Residue replacements in a nanobody against GrlR

The target was the T3SS negative regulator GrlR from Acetobacter: MHMEDGLYAVNFSTANDSGSGVFYVRNNIIRGGDSGMAYFGSYSEDQNGNILGVLRISTHDSSVTSVFGPQAKDFDLIVKGQHNSGNLNLTAIAPDLGNASMKITGRRLLG

The starting binder was a 112-residue nanobody (VHH): EVQLVESGGGLVQAGGSLRLSCVASGITLSKRALAWYRQPPGNERDWVATIYKKLALYADSVKGRFTVSRDNAKNTLYLQMNSLEPEDTATYYCWDMNSGIWGQGTLVTVSS

Predicted structure:
């Protein structure tokens, strides 16, 4: 079952920090954010729920520090993982930040 | 307008090699997240490999046999396929992950 359009809540973590945000999906396009960052991206999902995508993460509040640390202000994430019935279990890699990694979990919000 | 055109497919015996190309126009590939997918006969597309800057990722089924690369001067994405198996038979597509644009595909047939 493919990801439905709508709003999703996410939690994300690195070895040293964690955070949460929301994003909206429409036609495989992602737009969202949290208190410090905005997310812009797109993805593909196959018949087995495998996700591959790219997100651009952009600072919108310079007083808030990314989970990757204070130098991480504008960067891309390559995201891979699984979607199952509105639940996301993903890993993201930030190539511009020395291939730093992030775990992402998410769920579709009913609205 | 962004266009991606794959080439290099054909018939090859098991154990052989092929190199696929994906030539881009309307975008500069060096700044893109790019992927190869394949669609076996009667099935949906499966992910094969992704490249972004120095990062290269591969599906388990092709690790050690396939290499993704690009030539920025030629604005071309490559997939080097070695030790081909009949199960690699598929139409291969390149995908610009940033724009969501797919190429039209190139057929690879691996005979036993």
């Amino acid at each position: 079952m493919h990801m439905e359009d709508g709003l999703y809540a996410v939690n994300f973590s690195t070895a040293n920090d964690s955070g949460s945000g929301v994003f909206y999906v429409r036609n495989n396009i992602i737009r969202g954010g949290d208190s410090g960052m905005a997310y812009f991206g797109s993805y593909s999902e196959d018949q087995n729920g495998n996700i591959l995508g790219v997100l651009r993460i952009s600072t919108h509040d310079s007083s808030v520090t990314s989970v990757f640390g204070p130098q991480a202000k504008d960067f891309d994430l390559i995201v891979k993982g699984q979607h199952n019935s509105g639940n996301l279990n993903l890993t993201a890699i930030a190539p511009d930040l020395g291939n730093a990694s992030m775990k992402i979990t998410g769920r579709r919000l009913l609205g | 307008e962004v266009q991606l055109v794959e080439s290099g497919g054909g018939l090859v015996q098991a154990g052989g090699s092929l190199r696929l190309s994906c030539v881009a126009s309307g975008i500069t590939l060096s700044k893109r997240a790019l992927a190869w997918y394949r669609q076996p006969p009667g099935n949906e597309r499966d992910w094969v490999a992704t490249i972004y800057k120095k990062l290269a990722l591969y599906a388990d089924s092709v690790k050690g046999r396939f290499t993704v690369s690009r030539d920025n001067a030629k604005n071309t994405l490559y997939l080097q396929m070695n030790s081909l198996e009949p199960e690699d038979t598929a139409t291969y597509y390149c995908w610009d992950m940033n724009s969501g644009i797919w190429g039209q595909g190139t057929l690879v047939t691996v005979s036993s």

Numbering runs sequentially along each chain and follows no antibody scheme. The site lay mostly on target strands, with hydrophobic L52, V54 and I78 alongside polar S42 and S44 and acidic D76. Target loops added Q47, P95 and D96. The binder met this surface with its three variable loops (CDRs) and with framework residues including Y37, E44 and W47.

All structures here, and all gains or losses in binding, were computed rather than measured. Each mutant was built on the best design so far and compared with it, and its replacements were carried forward only if it did better.

1. The K54G+G100N mutant was predicted to have enhanced affinity. Binder position 54, in CDR2, made no stable contact as either lysine or glycine. In CDR3, G100 had also made none, but the new asparagine rested against target I29 and S42. Binder E44 also gained hydrogen bonds to target H2 and Q47. The added CDR3 packing was a plausible cause, although neither replacement was tested alone. Both were kept.

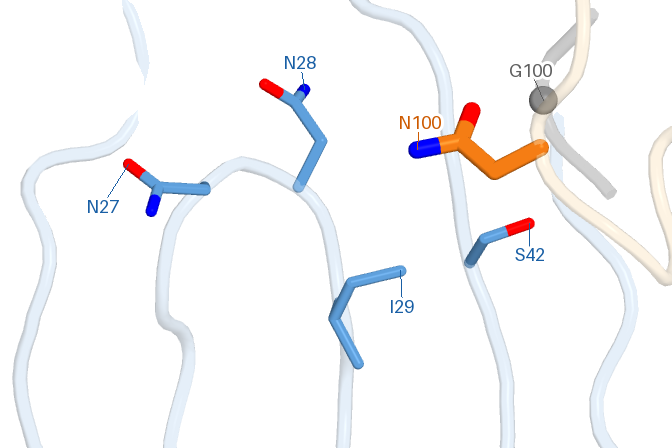
G100N is shown with the old residue in gray, the new side chain in orange, and target N27, N28, I29 and S42 in blue. Here and below, any dashes link polar atoms that lie close in one sampled model; the text counts only contacts that most of the models share.

2. With N98H, the binder ended up binding better in the prediction. This CDR3 asparagine had only grazed target V54, whereas histidine packed against it and hydrogen-bonded to target D76. A flat ring with polar nitrogens probably suited a spot between a hydrophobic residue and an acid. Binder E44 lost its backbone hydrogen bond to target Q47, but N98H was carried forward.

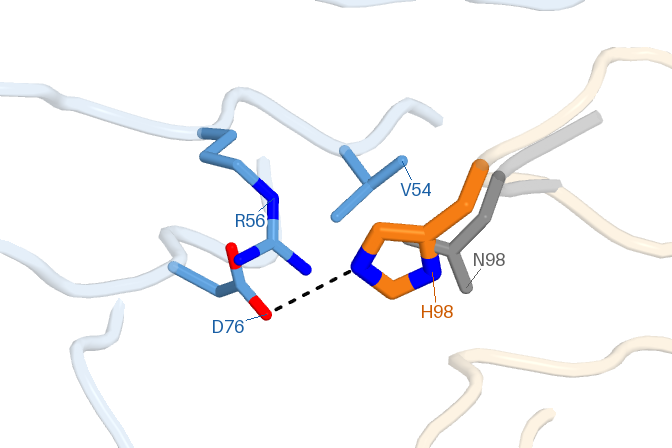
N98H is shown with target V54, R56 and D76.

3. When the binder took on T28S+R32K+K53G, its modelled engagement with the target was enhanced. CDR1 positions 28 and 32 had no lasting contact before or after. In CDR2, removing the K53 side chain cost its packing and salt bridge with target D96, but binder Y52 now packed against that aspartate and hydrogen-bonded to it. Glycine may have made room for the tyrosine, though its effect was not isolated. All three replacements were kept.

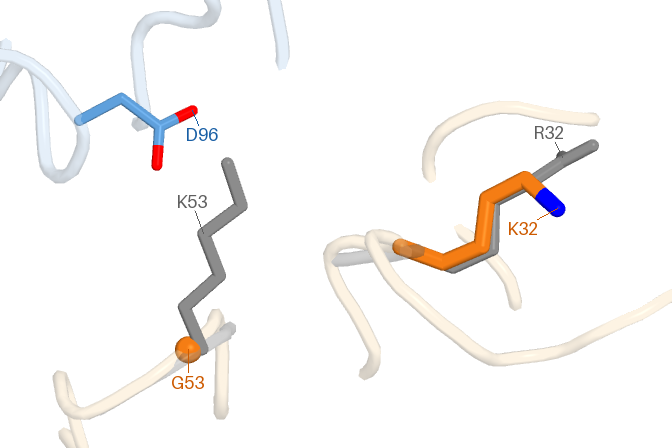
K53G and R32K are shown with target D96.

4. Predicted affinity for A35Q+Y52R went down sharply. Binder Y52 had hydrogen-bonded to target D76 and D96 while lying against I78 and P95. Arginine formed salt bridges with both acids but gave up those nonpolar partners. In CDR1, position 35 traded a faint contact with target L52 for faint ones with F40 and S42. The binder docked differently, and charge pairing apparently did not offset the losses.

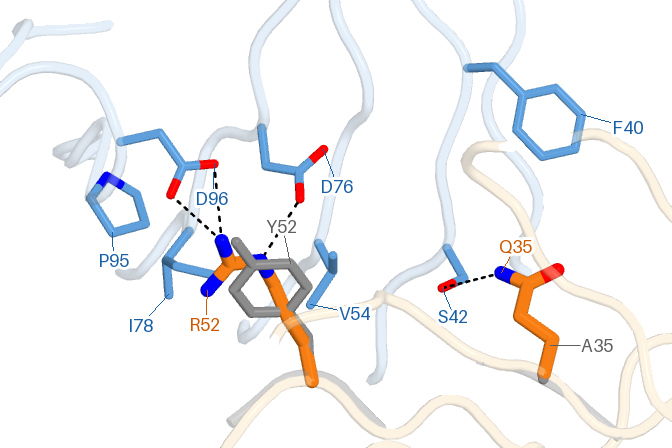
Y52R and A35Q are shown with target F40, S42, D76, I78, P95 and D96, with the old binder overlaid on the new pose.

5. L55F+L57F+N100Y was a strongly affinity-reducing change in the model. The two CDR2 leucines had only brushed the target around I78. The phenylalanines both packed against target L52 and V54, while binder Y100 left target I29 and S42 for F40, R56 and a hydrogen bond to S58. These contacts belonged to a different binding arrangement, so they did not simply add to the existing interface.

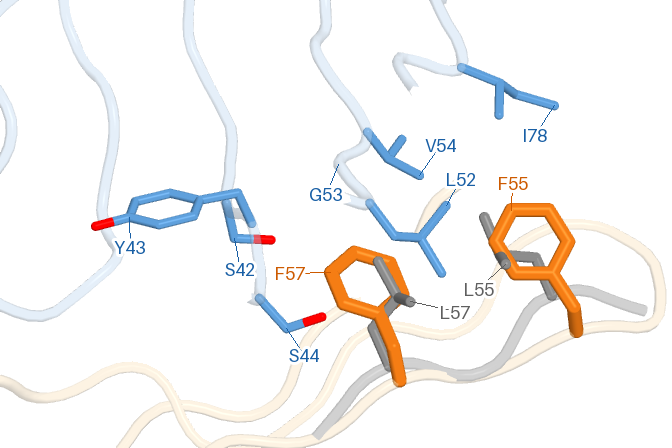
L57F and L55F are shown with target S42, Y43, L52, V54 and I78, with the old binder overlaid on the new pose.

6. As for N100W, the binder was expected to bind far worse. Asparagine had fitted against target I29 and S42, but tryptophan lay on target F40 in a reoriented complex. The large ring probably could not be accommodated where asparagine had been.

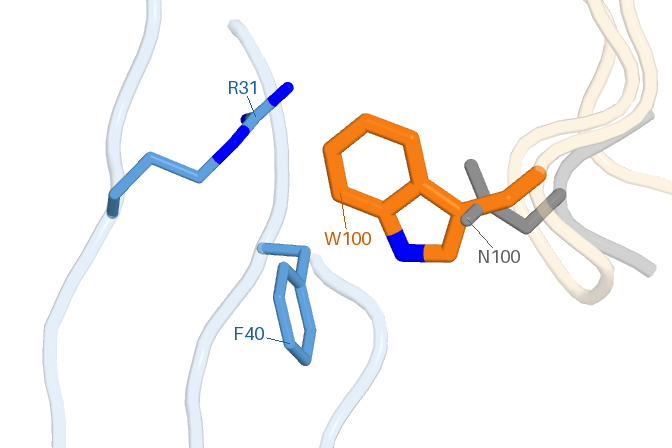
N100W is shown with target R31 and F40, with the old binder overlaid on the new pose.

7. With N100T in the binder, computed engagement was severely impaired. Threonine still touched target I29 but no longer S42. Elsewhere, the hydrogen bonds from binder E44 to target H2 and from binder H98 to target D76 disappeared, as did the packing of binder Y52 against target D96. Even a small polar substitute fared badly, which suggested that position 100 depended on side-chain shape.

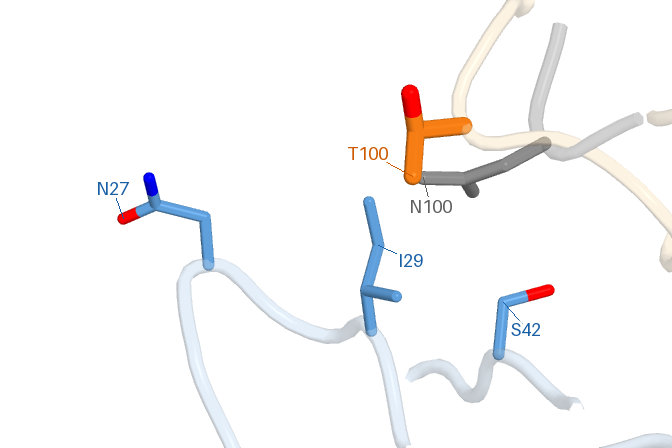
N100T is shown with target N27, I29 and S42.

8. Predicted affinity for Y52F+N100L fell steeply. Phenylalanine stayed against target D76, I78 and P95 but, lacking the hydroxyl, lost the hydrogen bonds to D76 and D96. Leucine kept target I29 and S42 and added N28. Binder L55 gained packing, while binder E44 lost its hydrogen bonds and Y37 slipped off target S44. The missing hydroxyl was a likely contributor, but its effect could not be separated from the leucine's.

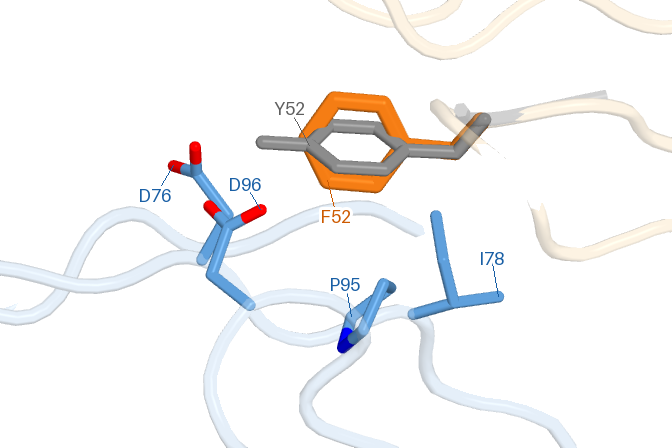
Y52F is shown with target D76, I78, P95 and D96.

9. In the modelled complex, A33Y+Y52L+L57I greatly reduced affinity. Binder A33, in CDR1, had sat against target V54. Tyrosine there hydrogen-bonded to that residue's backbone and reached target L55 and R56. Leucine at binder position 52 touched target V54 and D76 without the former hydrogen bonds, and binder I57 settled around target Y43 and L52. Extra bulk at 33 or lost bonding at 52 may have driven the accompanying change in orientation.

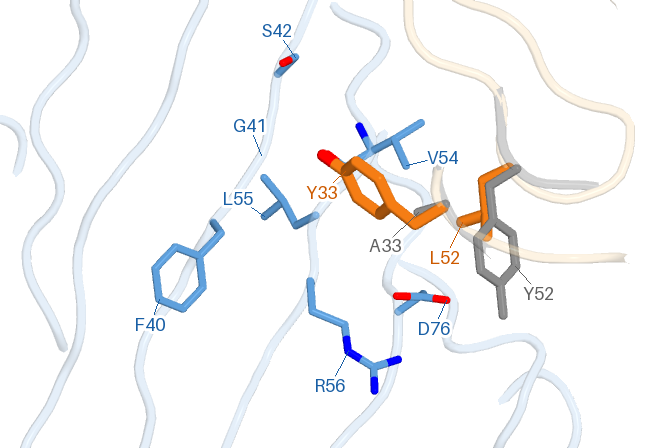
Y52L and A33Y are shown with target V54, L55, R56 and D76, with the old binder overlaid on the new pose.

10. With A33G+L57I+H98P, predicted binding ended up much worse. Glycine lost alanine's contact with target V54. Proline lost histidine's hold on target V54 and D76, making a backbone hydrogen bond to R56 instead. The binder sat differently, with I57 again around target Y43 and L52. Proline's rigid backbone may also have distorted CDR3.

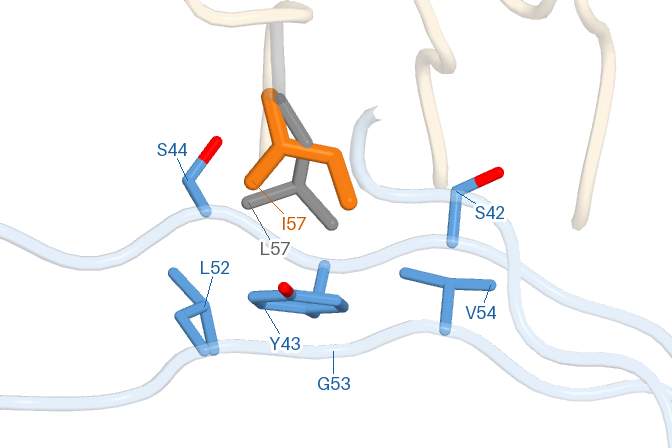
L57I is shown with target Y43, S44, L52, G53 and V54, with the old binder overlaid on the new pose.

11. Once the binder took on A35L+Y52R+M97N, its engagement was predicted to be badly impaired. In CDR3, M97 had lain across target L52, G53 and V54, with its backbone hydrogen-bonded to S42. Asparagine instead touched target R56 in a rearranged complex. Binder L35 found no stable partner, and R52 again formed salt bridges with target D76 and D96. Losing methionine's hydrophobic cover plausibly contributed.

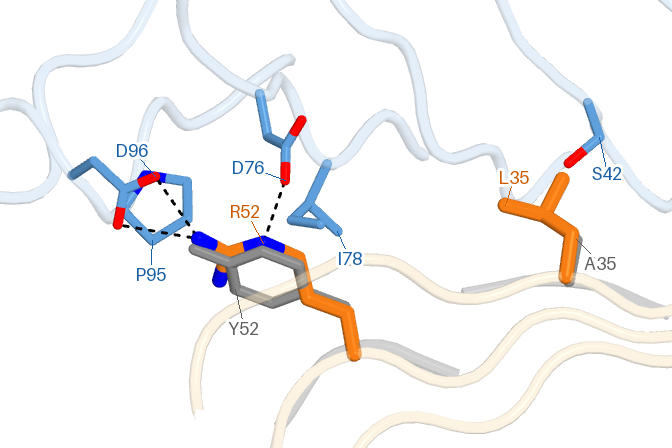
Y52R and A35L are shown with target S42, D76, I78, P95 and D96, with the old binder overlaid on the new pose.

12. Predicted affinity for Y52R+H98N went down. Here arginine kept target I78 and P95 while forming salt bridges to D76 and D96. Asparagine retained target V54 and the hydrogen bond to D76, but not histidine's packing against that acid. Binder L55 gained packing, and binder E44 lost its bond to target H2. Undoing the favorable N98H might have accounted for the decline, so arginine's own effect remained uncertain.

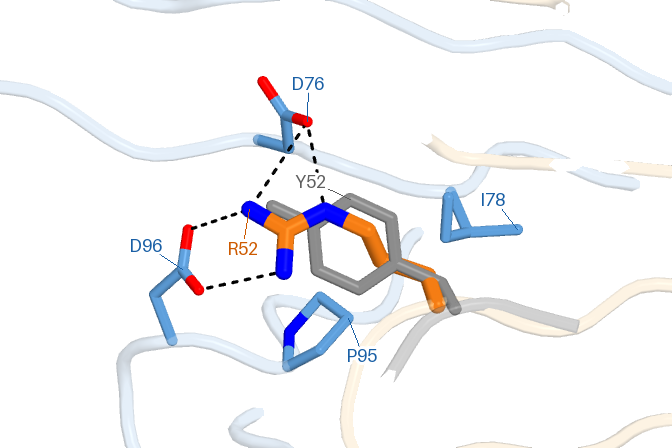
Y52R is shown with target D76, I78, P95 and D96.

13. T50D was computed to be a strongly affinity-reducing replacement. This CDR2 threonine had lightly touched target L52. Aspartate hydrogen-bonded to target S42 and met V54, with the binder docked another way. A charge beside the hydrophobic patch was probably costly, because burying a carboxylate strips away its water.

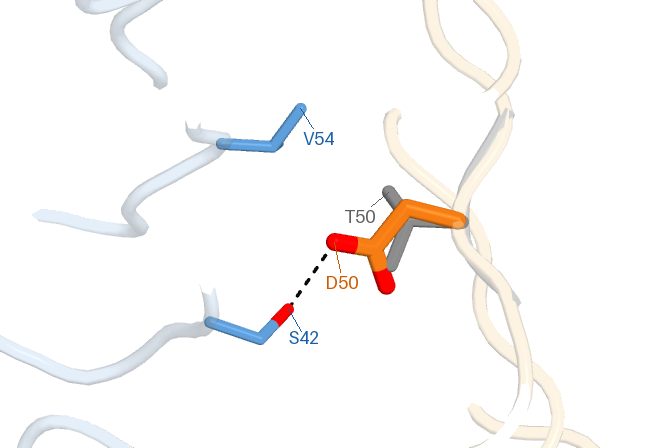
T50D is shown with target S42 and V54, with the old binder overlaid on the new pose.

14. As for A35M+M97L+H98Y, the binder bound far worse in the model. Leucine left methionine's site on target L52, G53 and V54 for R56. Tyrosine kept a hydrogen bond to target D76 but exchanged V54 for R56, and binder M35 only skimmed target S42. The binder shifted, and its Y37, E44 and Y52 all lost interactions. No single replacement could be blamed.

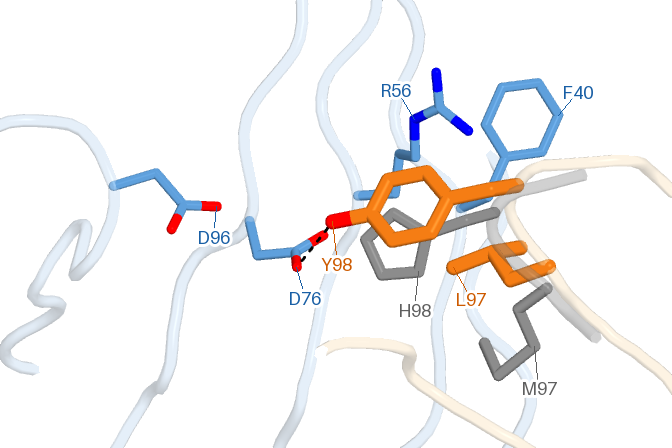
M97L and H98Y are shown with target F40, R56, D76 and D96, with the old binder overlaid on the new pose.

15. When the binder took on W95F, its expected engagement was impaired. This CDR3 tryptophan had covered target Y43 and S44, whereas phenylalanine reached only S44. Binder Y37 lost target S44 and binder E44 lost its hydrogen bonds, although binder L55 gained packing. The larger ring probably helped seat the framework against the target.

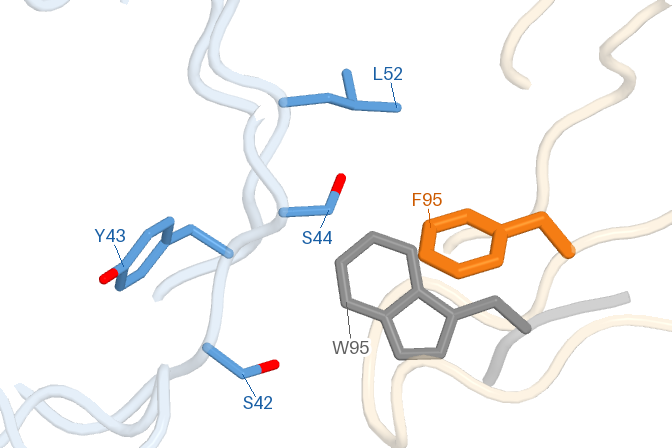
W95F is shown with target S42, Y43, S44 and L52.

16. Predicted affinity for A35G+W95L+N100T dropped a long way. In an altered orientation, leucine met target F40 instead of Y43 and S44, and binder G35 and T100 had no persistent contacts. N100T had been very damaging alone, so the other replacements' share was unclear.

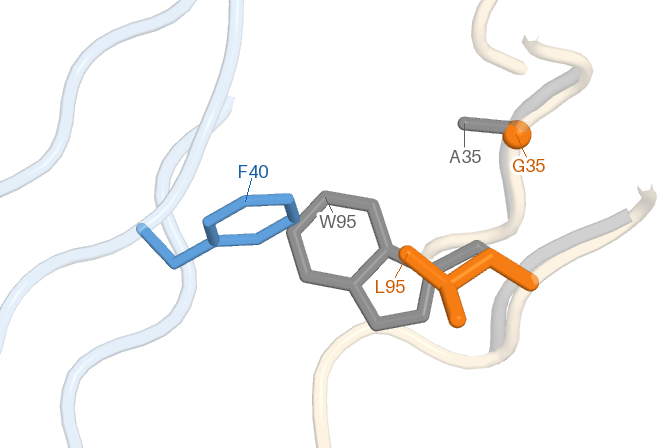
W95L and A35G are shown with target F40, with the old binder overlaid on the new pose.

17. L57N+M97F+N100G was predicted to reduce affinity greatly. The binder was repositioned, and its residue 57, formerly at the fringe near target I78 and K80, hydrogen-bonded to target S44 and the L52 backbone. Phenylalanine touched target G41 and V54 but lost methionine's other contacts, and glycine gave up target I29 and S42. The new bonds apparently could not make up for the disrupted CDR3.

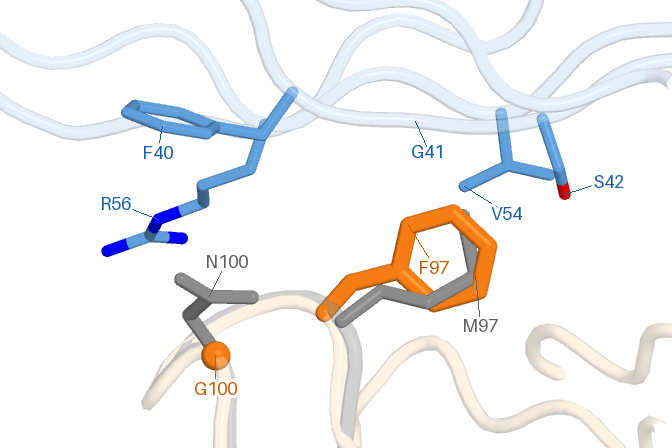
M97F and N100G are shown with target F40, G41, S42, V54 and R56, with the old binder overlaid on the new pose.

The best design overall was mutant 3, which carried T28S+R32K+K53G+K54G+N98H+G100N. Its interface was modelled with confidence, and it was predicted to bind far better than the starting nanobody.

Its sequence was: EVQLVESGGGLVQAGGSLRLSCVASGISLSKKALAWYRQPPGNERDWVATIYGGLALYADSVKGRFTVSRDNAKNTLYLQMNSLEPEDTATYYCWDMHSNIWGQGTLVTVSS

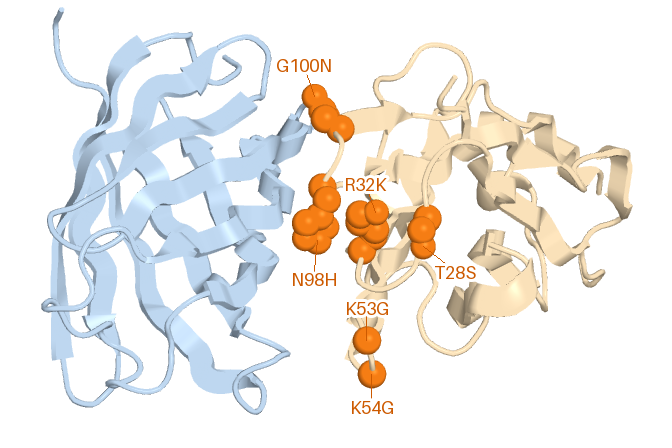
The final complex is shown with the target in pale blue, the binder in pale orange, and side chains that differ from the start as orange spheres.

The predictions favored a binder that covered target L52 and V54 with nonpolar surface, supplied by small A33, aromatic Y37 and W47, and flexible M97. They also favored the broad ring of binder W95 over target Y43 and S44. At the acidic part of the site, the preferred design used rings that could both pack and hydrogen-bond: binder Y52 against target D76 and D96, and binder H98 against target V54 and D76. Binder N100 fitted target I29 and S42, while binder E44 hydrogen-bonded to target H2 and Q47.

The clearest things to avoid in the binder, each tested alone, were aspartate at 50, the smaller phenylalanine ring at 95, and tryptophan or threonine at 100. Replacing binder A33, A35, Y52, L55, L57 or M97 was also disfavored, though only tested in combinations. Throughout, the predictions favored preserving the binding orientation over gaining contacts in a new one.